Side-chain replacements in a minibinder for PyrR

The starting design is a 73-residue minibinder that lays two helices across the loops and helices of its target, the bacterial bifunctional protein PyrR.

Target sequence: MSPQPNLPTHLPALTPEQLIDRLAEQIKPHIESNLHADCALVGIHTGGVWIMDALAERFRVVGTPDIPRGVLDIAFYRDDFSRIGLHPETKPSHLPFDVEGRHILLIDDVLYTGRTIRAAMNLLFDYGRPATIKLAVLVDRGGRELPVCADYVGLKLELPADQHISLEKSEAEGLHFIMKRKP

Starting design: GAEEVFRAIDRFHYRLEQIIKNLLIRILRALQEIFPGNRRIQGRIFRRFRRFLLRSLSRFMRRIRDFFRRLFQ

The two are predicted to dock like this:
């Protein structure tokens, strides 16, 4: 049977913003109980940064300093690095806080194989030895190749290997999901 | 005031991160020229440089931030 053109796929019933609300509700008690433990939010480019920023806004408390935020680009840490075709537009990571001894909430948009998360942890450990790393993802779509799980999950799915969900951002729609079928 | 100084420190930190990124790109290219066809050695040396540079940056910026925190106590 020949491949079909990209037909409409089944989108999650909840919007990204609604899932971010659910994610924030799971995380907020831990933030409040650990407020004095030097916490930081770390988003993985690019979707993870969008979610991090949205979560940070939901965690804002008037009269209290914002939780520090950092961003990661994992290009140098991919496990296929021997084939690194570095683009000039590779973004620098930015961690304007001390990683050593810090409680880090690592944030990504979609958890699939776990390889991105492994790379992100390697990057963080090059900066220092954090006290803890917890993982928050908007969508866990299954399909793990490494023993990685998230501590906080907005939505759990089990997608076949030929279906891919991604988070996009546009002026007209804001954050939205795209579901594609790829062999 | 203190807020202005820490914003300047953050900008400086970011500029150093950009310099290190560009330096790592040049190191990788140099390793490809020095050890052509030996990806294992290229990778091992590159990861050592990467860890050293990032760890050094982190320690350096921590000392700078610690100094100014004490100054504005």
């Amino acid at each position: 049977m020949s491949p079909q053109p990209n037909l409409p796929t089944h989108l999650p019933a909840l919007t990204p913003e609604q899932l971010i609300d659910r994610l924030a509700e799971q995380i907020k008690p831990h933030i409040e109980s650990n407020l004095h433990a030097d916490c930081a939010l770390v988003g993985i480019h690019t979707g993870g940064v969008w979610i991090m920023d949205a979560l940070a806004e939901r965690f804002r408390v008037v009269g209290t300093p914002d939780i520090p935020r950092g961003v990661l680009d994992i290009a140098f840490y991919r496990d296929d690095f021997s084939r690194i075709g570095l683009h000039p537009e590779t973004k620098p990571s930015h961690l304007p806080f001390d990683v050593e001894g810090r409680h880090i909430l690592l944030i990504d948009d979609v958890l699939y194989t776990g390889r991105t998360i492994r790379a992100a942890m390697n990057l963080l450990f090059d900066y220092g030895r954090p006290a803890t790393i917890k993982l928050a993802v908007l969508v866990d779509r299954g399909g793990r190749e490494l023993p990685v799980c998230a501590d906080y999950v907005g939505l759990k799915l089990e997608l076949p290997a030929d279906q891919h969900i991604s988070l996009e951002k546009s002026e007209a729609e804001g954050l939205h999901f795209i579901m594609k079928r790829k062999p | 005031g203190a807020e202005e100084v820490f914003r300047a420190i953050d900008r400086f930190h970011y500029r150093l991160e950009q310099i290190i990124k560009n330096l790592l790109i040049r190191i990788l290219r140099a390793l490809q020229e020095i050890f052509p066809g030996n990806r294992r050695i290229q990778g091992r040396i590159f990861r050592r440089f990467r860890r050293f540079l990032l760890r050094s940056l982190s320690r350096f910026m921590r000392r700078i931030r610690d100094f100014f925190r004490r100054l504005f106590q």

The binder's first helix runs along target Phe76, Pro92 and His94. Its second, rich in arginine, faces target Tyr77 and Tyr127 and forms salt bridges with Asp98 and Asp126. Every structure here, and every gain, loss or tie, is computed rather than measured. Each trial is compared with the baseline, the best design so far.

Trial 1. What does E17M do in the first helix? Prediction: it is disfavored by the calculation. Binder Glu17 hydrogen-bonds to target His94 and the backbone of Leu95. Methionine has no carboxylate for those bonds, which may be why the variant cannot be placed reliably. Glu17 stays.

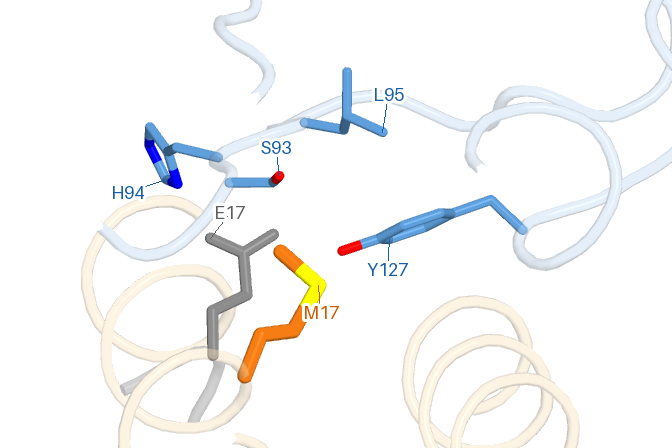
E17M overlaid on the baseline pose near target His94 and Leu95, with the old side chain gray, the new one orange and target residues blue. These views use one predicted model apiece and draw its polar contacts as dashes; the text counts only contacts that most of the models share.

Trial 2. How does E17D fare at the same position? Prediction: the calculation favors it, and it joins the baseline. Asp17 keeps the hydrogen bond to target His94 and touches Pro92, although the Leu95 bond and some second-helix contacts are lost. A shorter acid may fit better while keeping the polarity that methionine lacks.

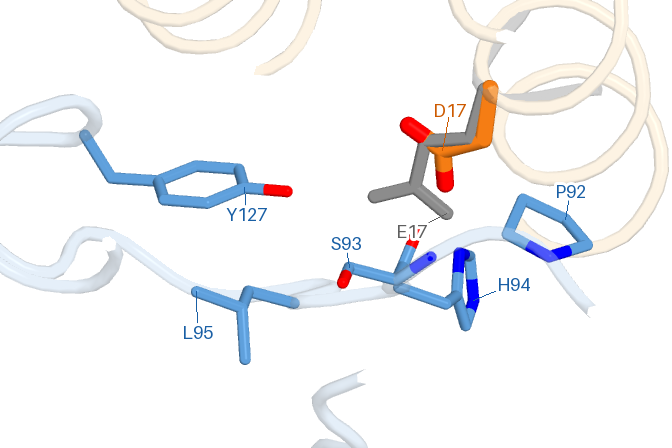
E17D beside target Pro92, His94 and Leu95.

Trial 3. What follows from S58Q, in the second helix? Prediction: it is expected to boost binding and is carried forward. Ser58 only grazes target Tyr127, whereas Gln58 rests against that ring and hydrogen-bonds to the backbone of Leu95 and Phe97. Its longer side chain probably spans a gap that serine cannot.

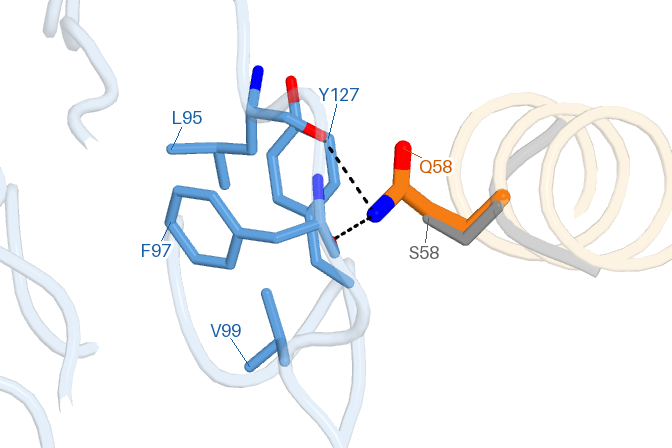
S58Q among target Leu95, Phe97 and Tyr127.

Trial 4. Farther along that helix, what about R65V? Prediction: it is strongly disfavored, so Arg65 remains. The arginine lies against target Pro96, and with valine no dependable complex emerges. A short, branched side chain may both miss the target loop and suit the helix less well.

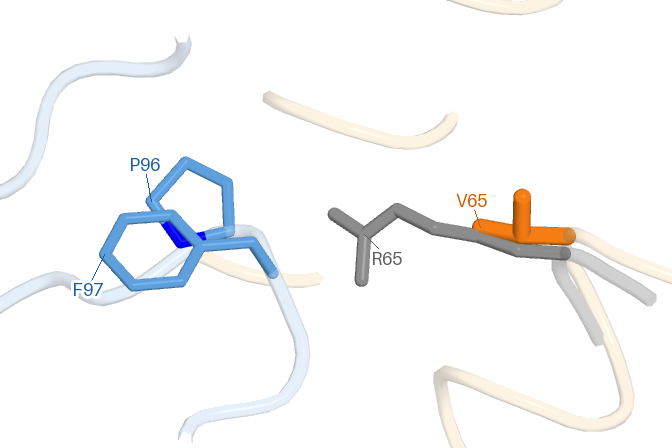
R65V near target Pro96 and Phe97.

Trial 5. What happens when Q18M, L24P, L54R and R55K come together? Prediction: modelled binding diminishes sharply, and the set is dropped. In the baseline, binder Gln18 meets target Pro92, Leu24 meets Phe76, Leu54 meets Tyr127, and Arg55 bonds to the backbone of Phe125 and Asp126. The variant's placement is uncertain. Proline could disrupt the first helix, but no replacement is tested alone.

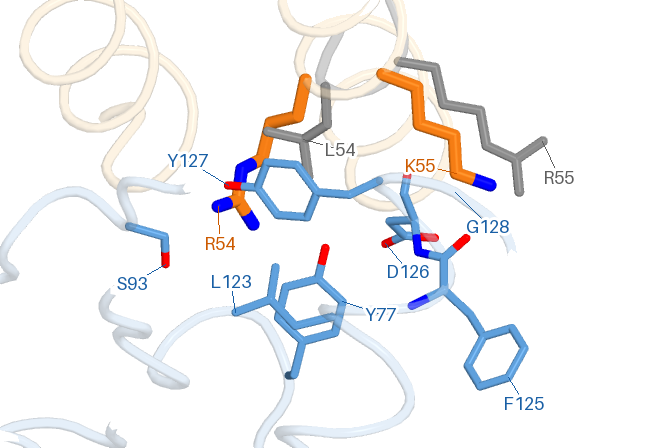
L54R and R55K overlaid on the baseline pose near target Phe125, Asp126 and Tyr127.

Trial 6. How does Q58H compare with the baseline? Prediction: the calculation heavily disfavors it, and Gln58 is kept. No clear binding arrangement is found. Histidine is also polar, but its rigid ring may be unable to reproduce glutamine's bonds to the backbone of target Leu95 and Phe97.

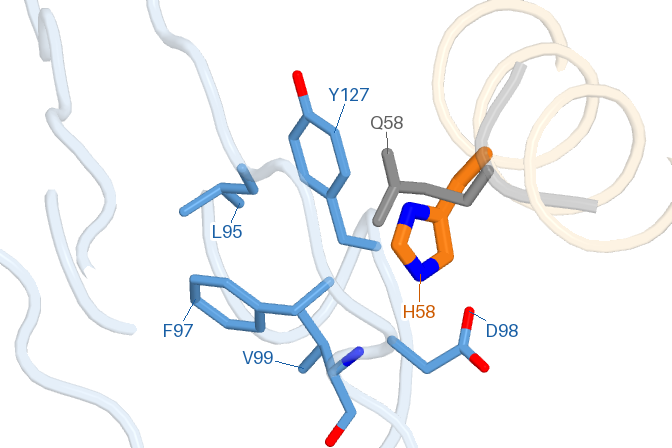
Q58H beside target Leu95, Phe97 and Tyr127.

Trial 7. What is the joint effect of Q18E, K21F, L54N and Q73R? Prediction: computed binding is greatly boosted, and all four enter the baseline. Where Gln18 touched target Pro92, Glu18 hydrogen-bonds to His94, taking over from binder Asp17. Phe21 loses lysine's bond to the target Thr90 backbone but covers Phe76, Thr90, Lys91 and Pro92, a surface that plausibly suits an aromatic ring. Asn54 meets target Tyr127 as leucine did, and Arg73 makes no lasting contact. Binder His13 also shifts from target His94 to Leu95 and Phe97. The credit belongs to the group.

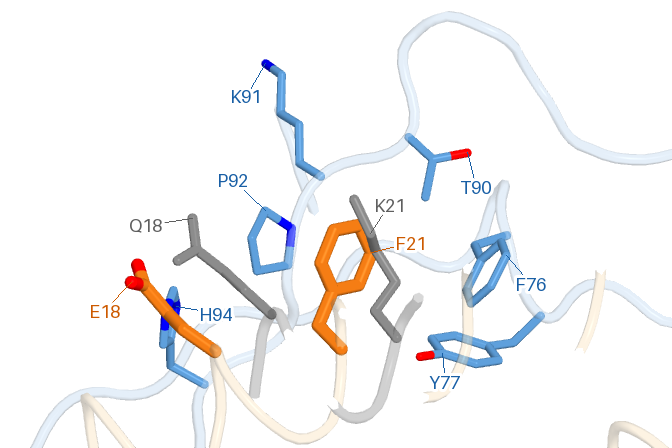
K21F and Q18E against target Phe76, Thr90, Pro92 and His94.

Trial 8. What does H13Q bring to the first helix? Prediction: it is strongly disfavored, leaving His13 in place. Gln13 still bonds to the target Leu95 backbone and touches Pro96, but loses Phe97. Nearby, the hydrogen bond to target His94 passes from binder Glu18 back to Asp17, which releases Leu95. The histidine ring may help seat this whole stretch.

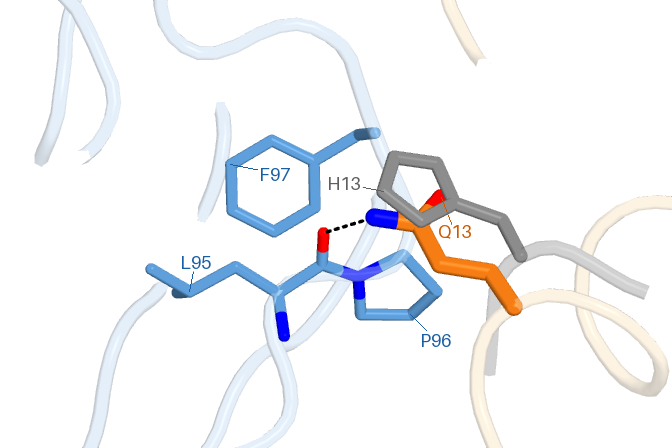
H13Q next to target Leu95, Pro96 and Phe97.

Trial 9. Where do D17G, R51G, N54L and R55P lead? Prediction: they are expected to diminish binding greatly and are discarded. No trustworthy pose remains. The set removes the Asp17 side chain from target His94 and Leu95, the Arg51 salt bridge to Asp126 and the Arg55 bond to Phe125, and returns leucine to the position facing Tyr127. Glycine and proline also tend to destabilize helices, so several causes are possible.

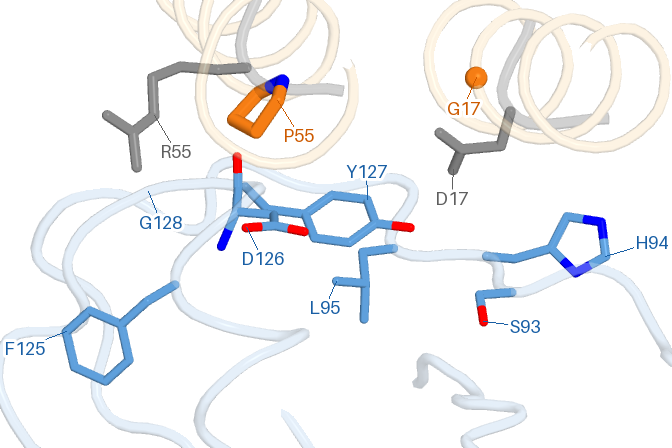
R55P and D17G overlaid on the baseline pose near target His94, Leu95, Phe125 and Asp126.

Trial 10. How do E18L, R39M, R51E and R65K fare together? Prediction: the calculation strongly disfavors them, and none is kept. In the baseline, Glu18 bonds to target His94, Arg39 brushes the Ser82 region, and Arg51 and Arg65 pair with Asp126 and Asp98, respectively. The variant has no convincing placement. Glu51 could repel target Asp126, though its share cannot be separated.

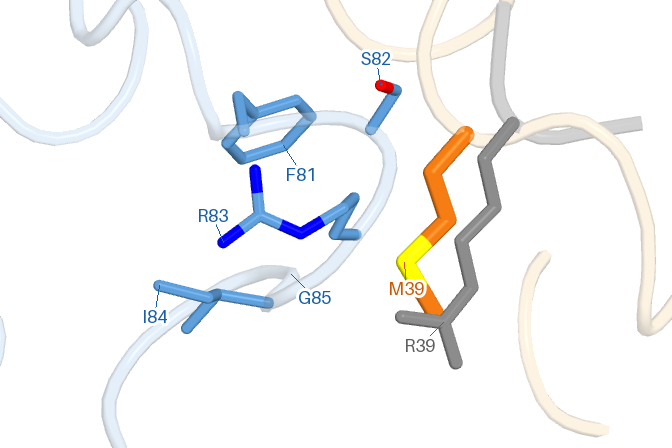
R39M near target Ser82, Arg83 and Ile84.

Trial 11. What if the replacement is N54E? Prediction: modelled binding is much diminished, so Asn54 stays. Asparagine sits against target Tyr127, while the glutamate variant yields no reliable complex. A longer, negative side chain may be unwelcome so near target Asp126.

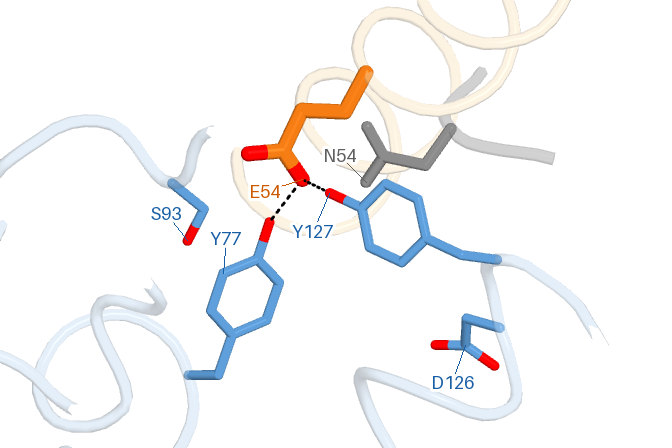
N54E beside target Tyr77, Asp126 and Tyr127.

Trial 12. What comes of M61H, in the second helix? Prediction: it is heavily disfavored and set aside. Met61 only skims target Asp98, yet histidine leaves the binder's position unresolved. The contacts do not explain so large an effect.

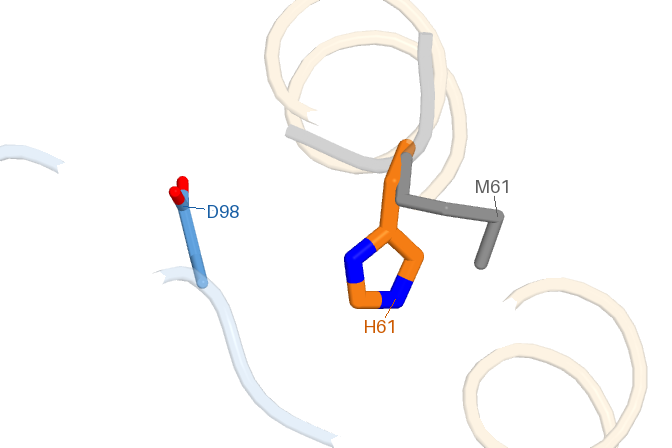
M61H near target Asp98.

Trial 13. How does the design respond to R39S? Prediction: the effect is about neutral, and the baseline stands. Arg39 lightly touches target Ser82, Arg83 and Ile84, and Ser39 is similarly marginal at Phe81. Neither seems to contribute much.

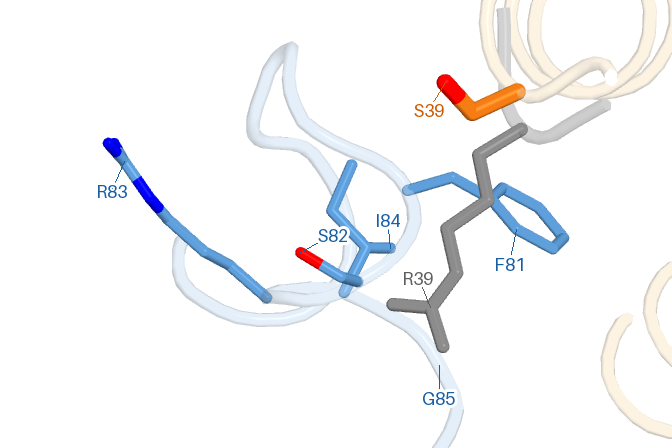
R39S alongside target Phe81, Ser82, Arg83 and Ile84.

Trial 14. What is the effect of R50I? Prediction: it is expected to diminish binding, so Arg50 is retained. Arginine lies along target Tyr77 and Leu123 and forms a salt bridge with Asp126. Ile50 touches Phe76 instead, and binder Glu18 loses its bond to target His94. Nonpolar contact apparently cannot make up for these losses.

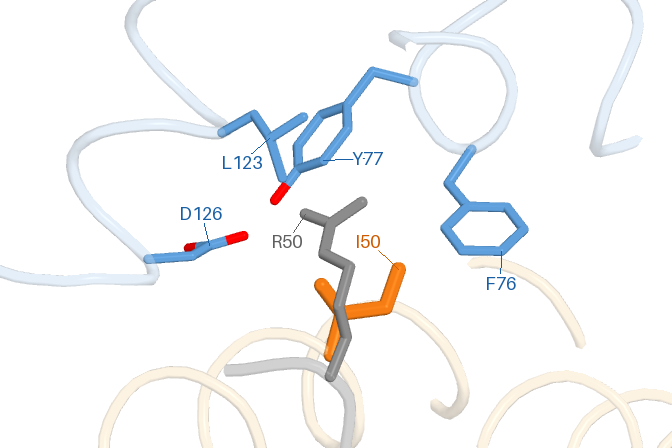
R50I among target Phe76, Tyr77, Leu123 and Asp126.

Trial 15. One helical turn away, what does F46W do? Prediction: computed binding is essentially unchanged, and Phe46 stays. Phenylalanine meets target Phe76 and Tyr77, tryptophan meets only Phe76, and binder Arg62 no longer rests against target Glu100. Either aromatic ring appears adequate.

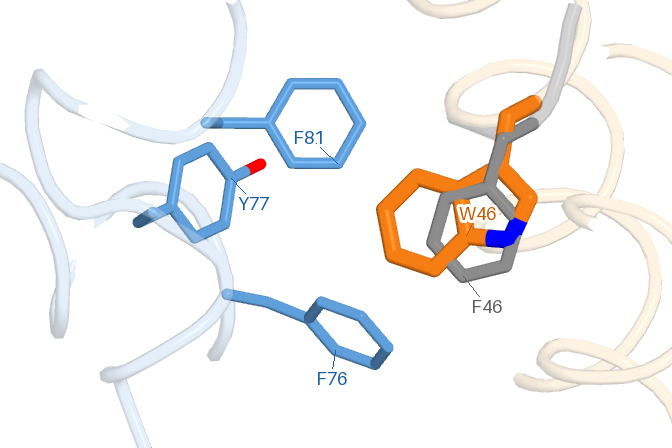
F46W by target Phe76, Tyr77 and Phe81.

Trial 16. What results from combining I25M, R40S, R51N and R62K? Prediction: the set is strongly disfavored and is not adopted. Baseline Ile25 touches target Leu86, Arg51 pairs with Asp126, and Arg62 engages Asp98 and Glu100, while Arg40 has no steady partner. The variant cannot be positioned with confidence. Losing the Arg51 salt bridge is one possible cause among several.

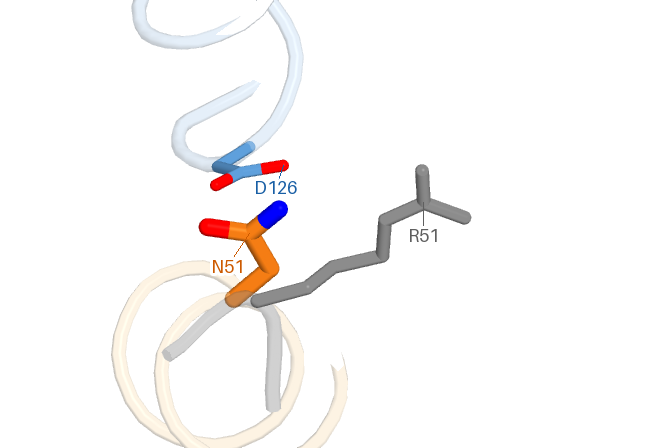
R51N overlaid on the baseline pose beside target Asp126.

The best design overall is that of trial 7, carrying E17D, Q18E, K21F, L54N, S58Q and Q73R. It is predicted to bind far better than the start, with a confidently modelled interface.

Final design: GAEEVFRAIDRFHYRLDEIIFNLLIRILRALQEIFPGNRRIQGRIFRRFRRFLNRSLQRFMRRIRDFFRRLFR

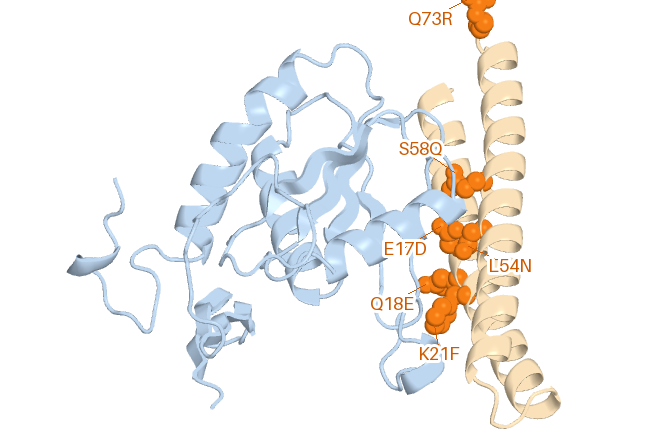
The final complex, with the target pale blue, the binder pale orange and side chains that differ from the start as orange spheres.

On the binder's first helix, the predictions favor histidine at 13 and a short acid at 17, facing the target loop from His94 to Phe97. Glutamate at 18 and phenylalanine at 21, over target His94 and the Phe76–Pro92 patch, are supported only as part of a group, as is asparagine at 54.

On the second helix, they favor glutamine at 58 to reach the target backbone, and arginines at 50 and 65 to pair with target Asp126 and Asp98. Binder Arg51, Arg55 and Arg62 also line the interface, though none is varied alone. Position 46 accepts phenylalanine or tryptophan, and 39 tolerates serine. The predictions argue against glutamine at 13, methionine at 17, isoleucine at 50, glutamate at 54, histidine at 58 or 61 and valine at 65, and, less directly, against proline or glycine within the helices.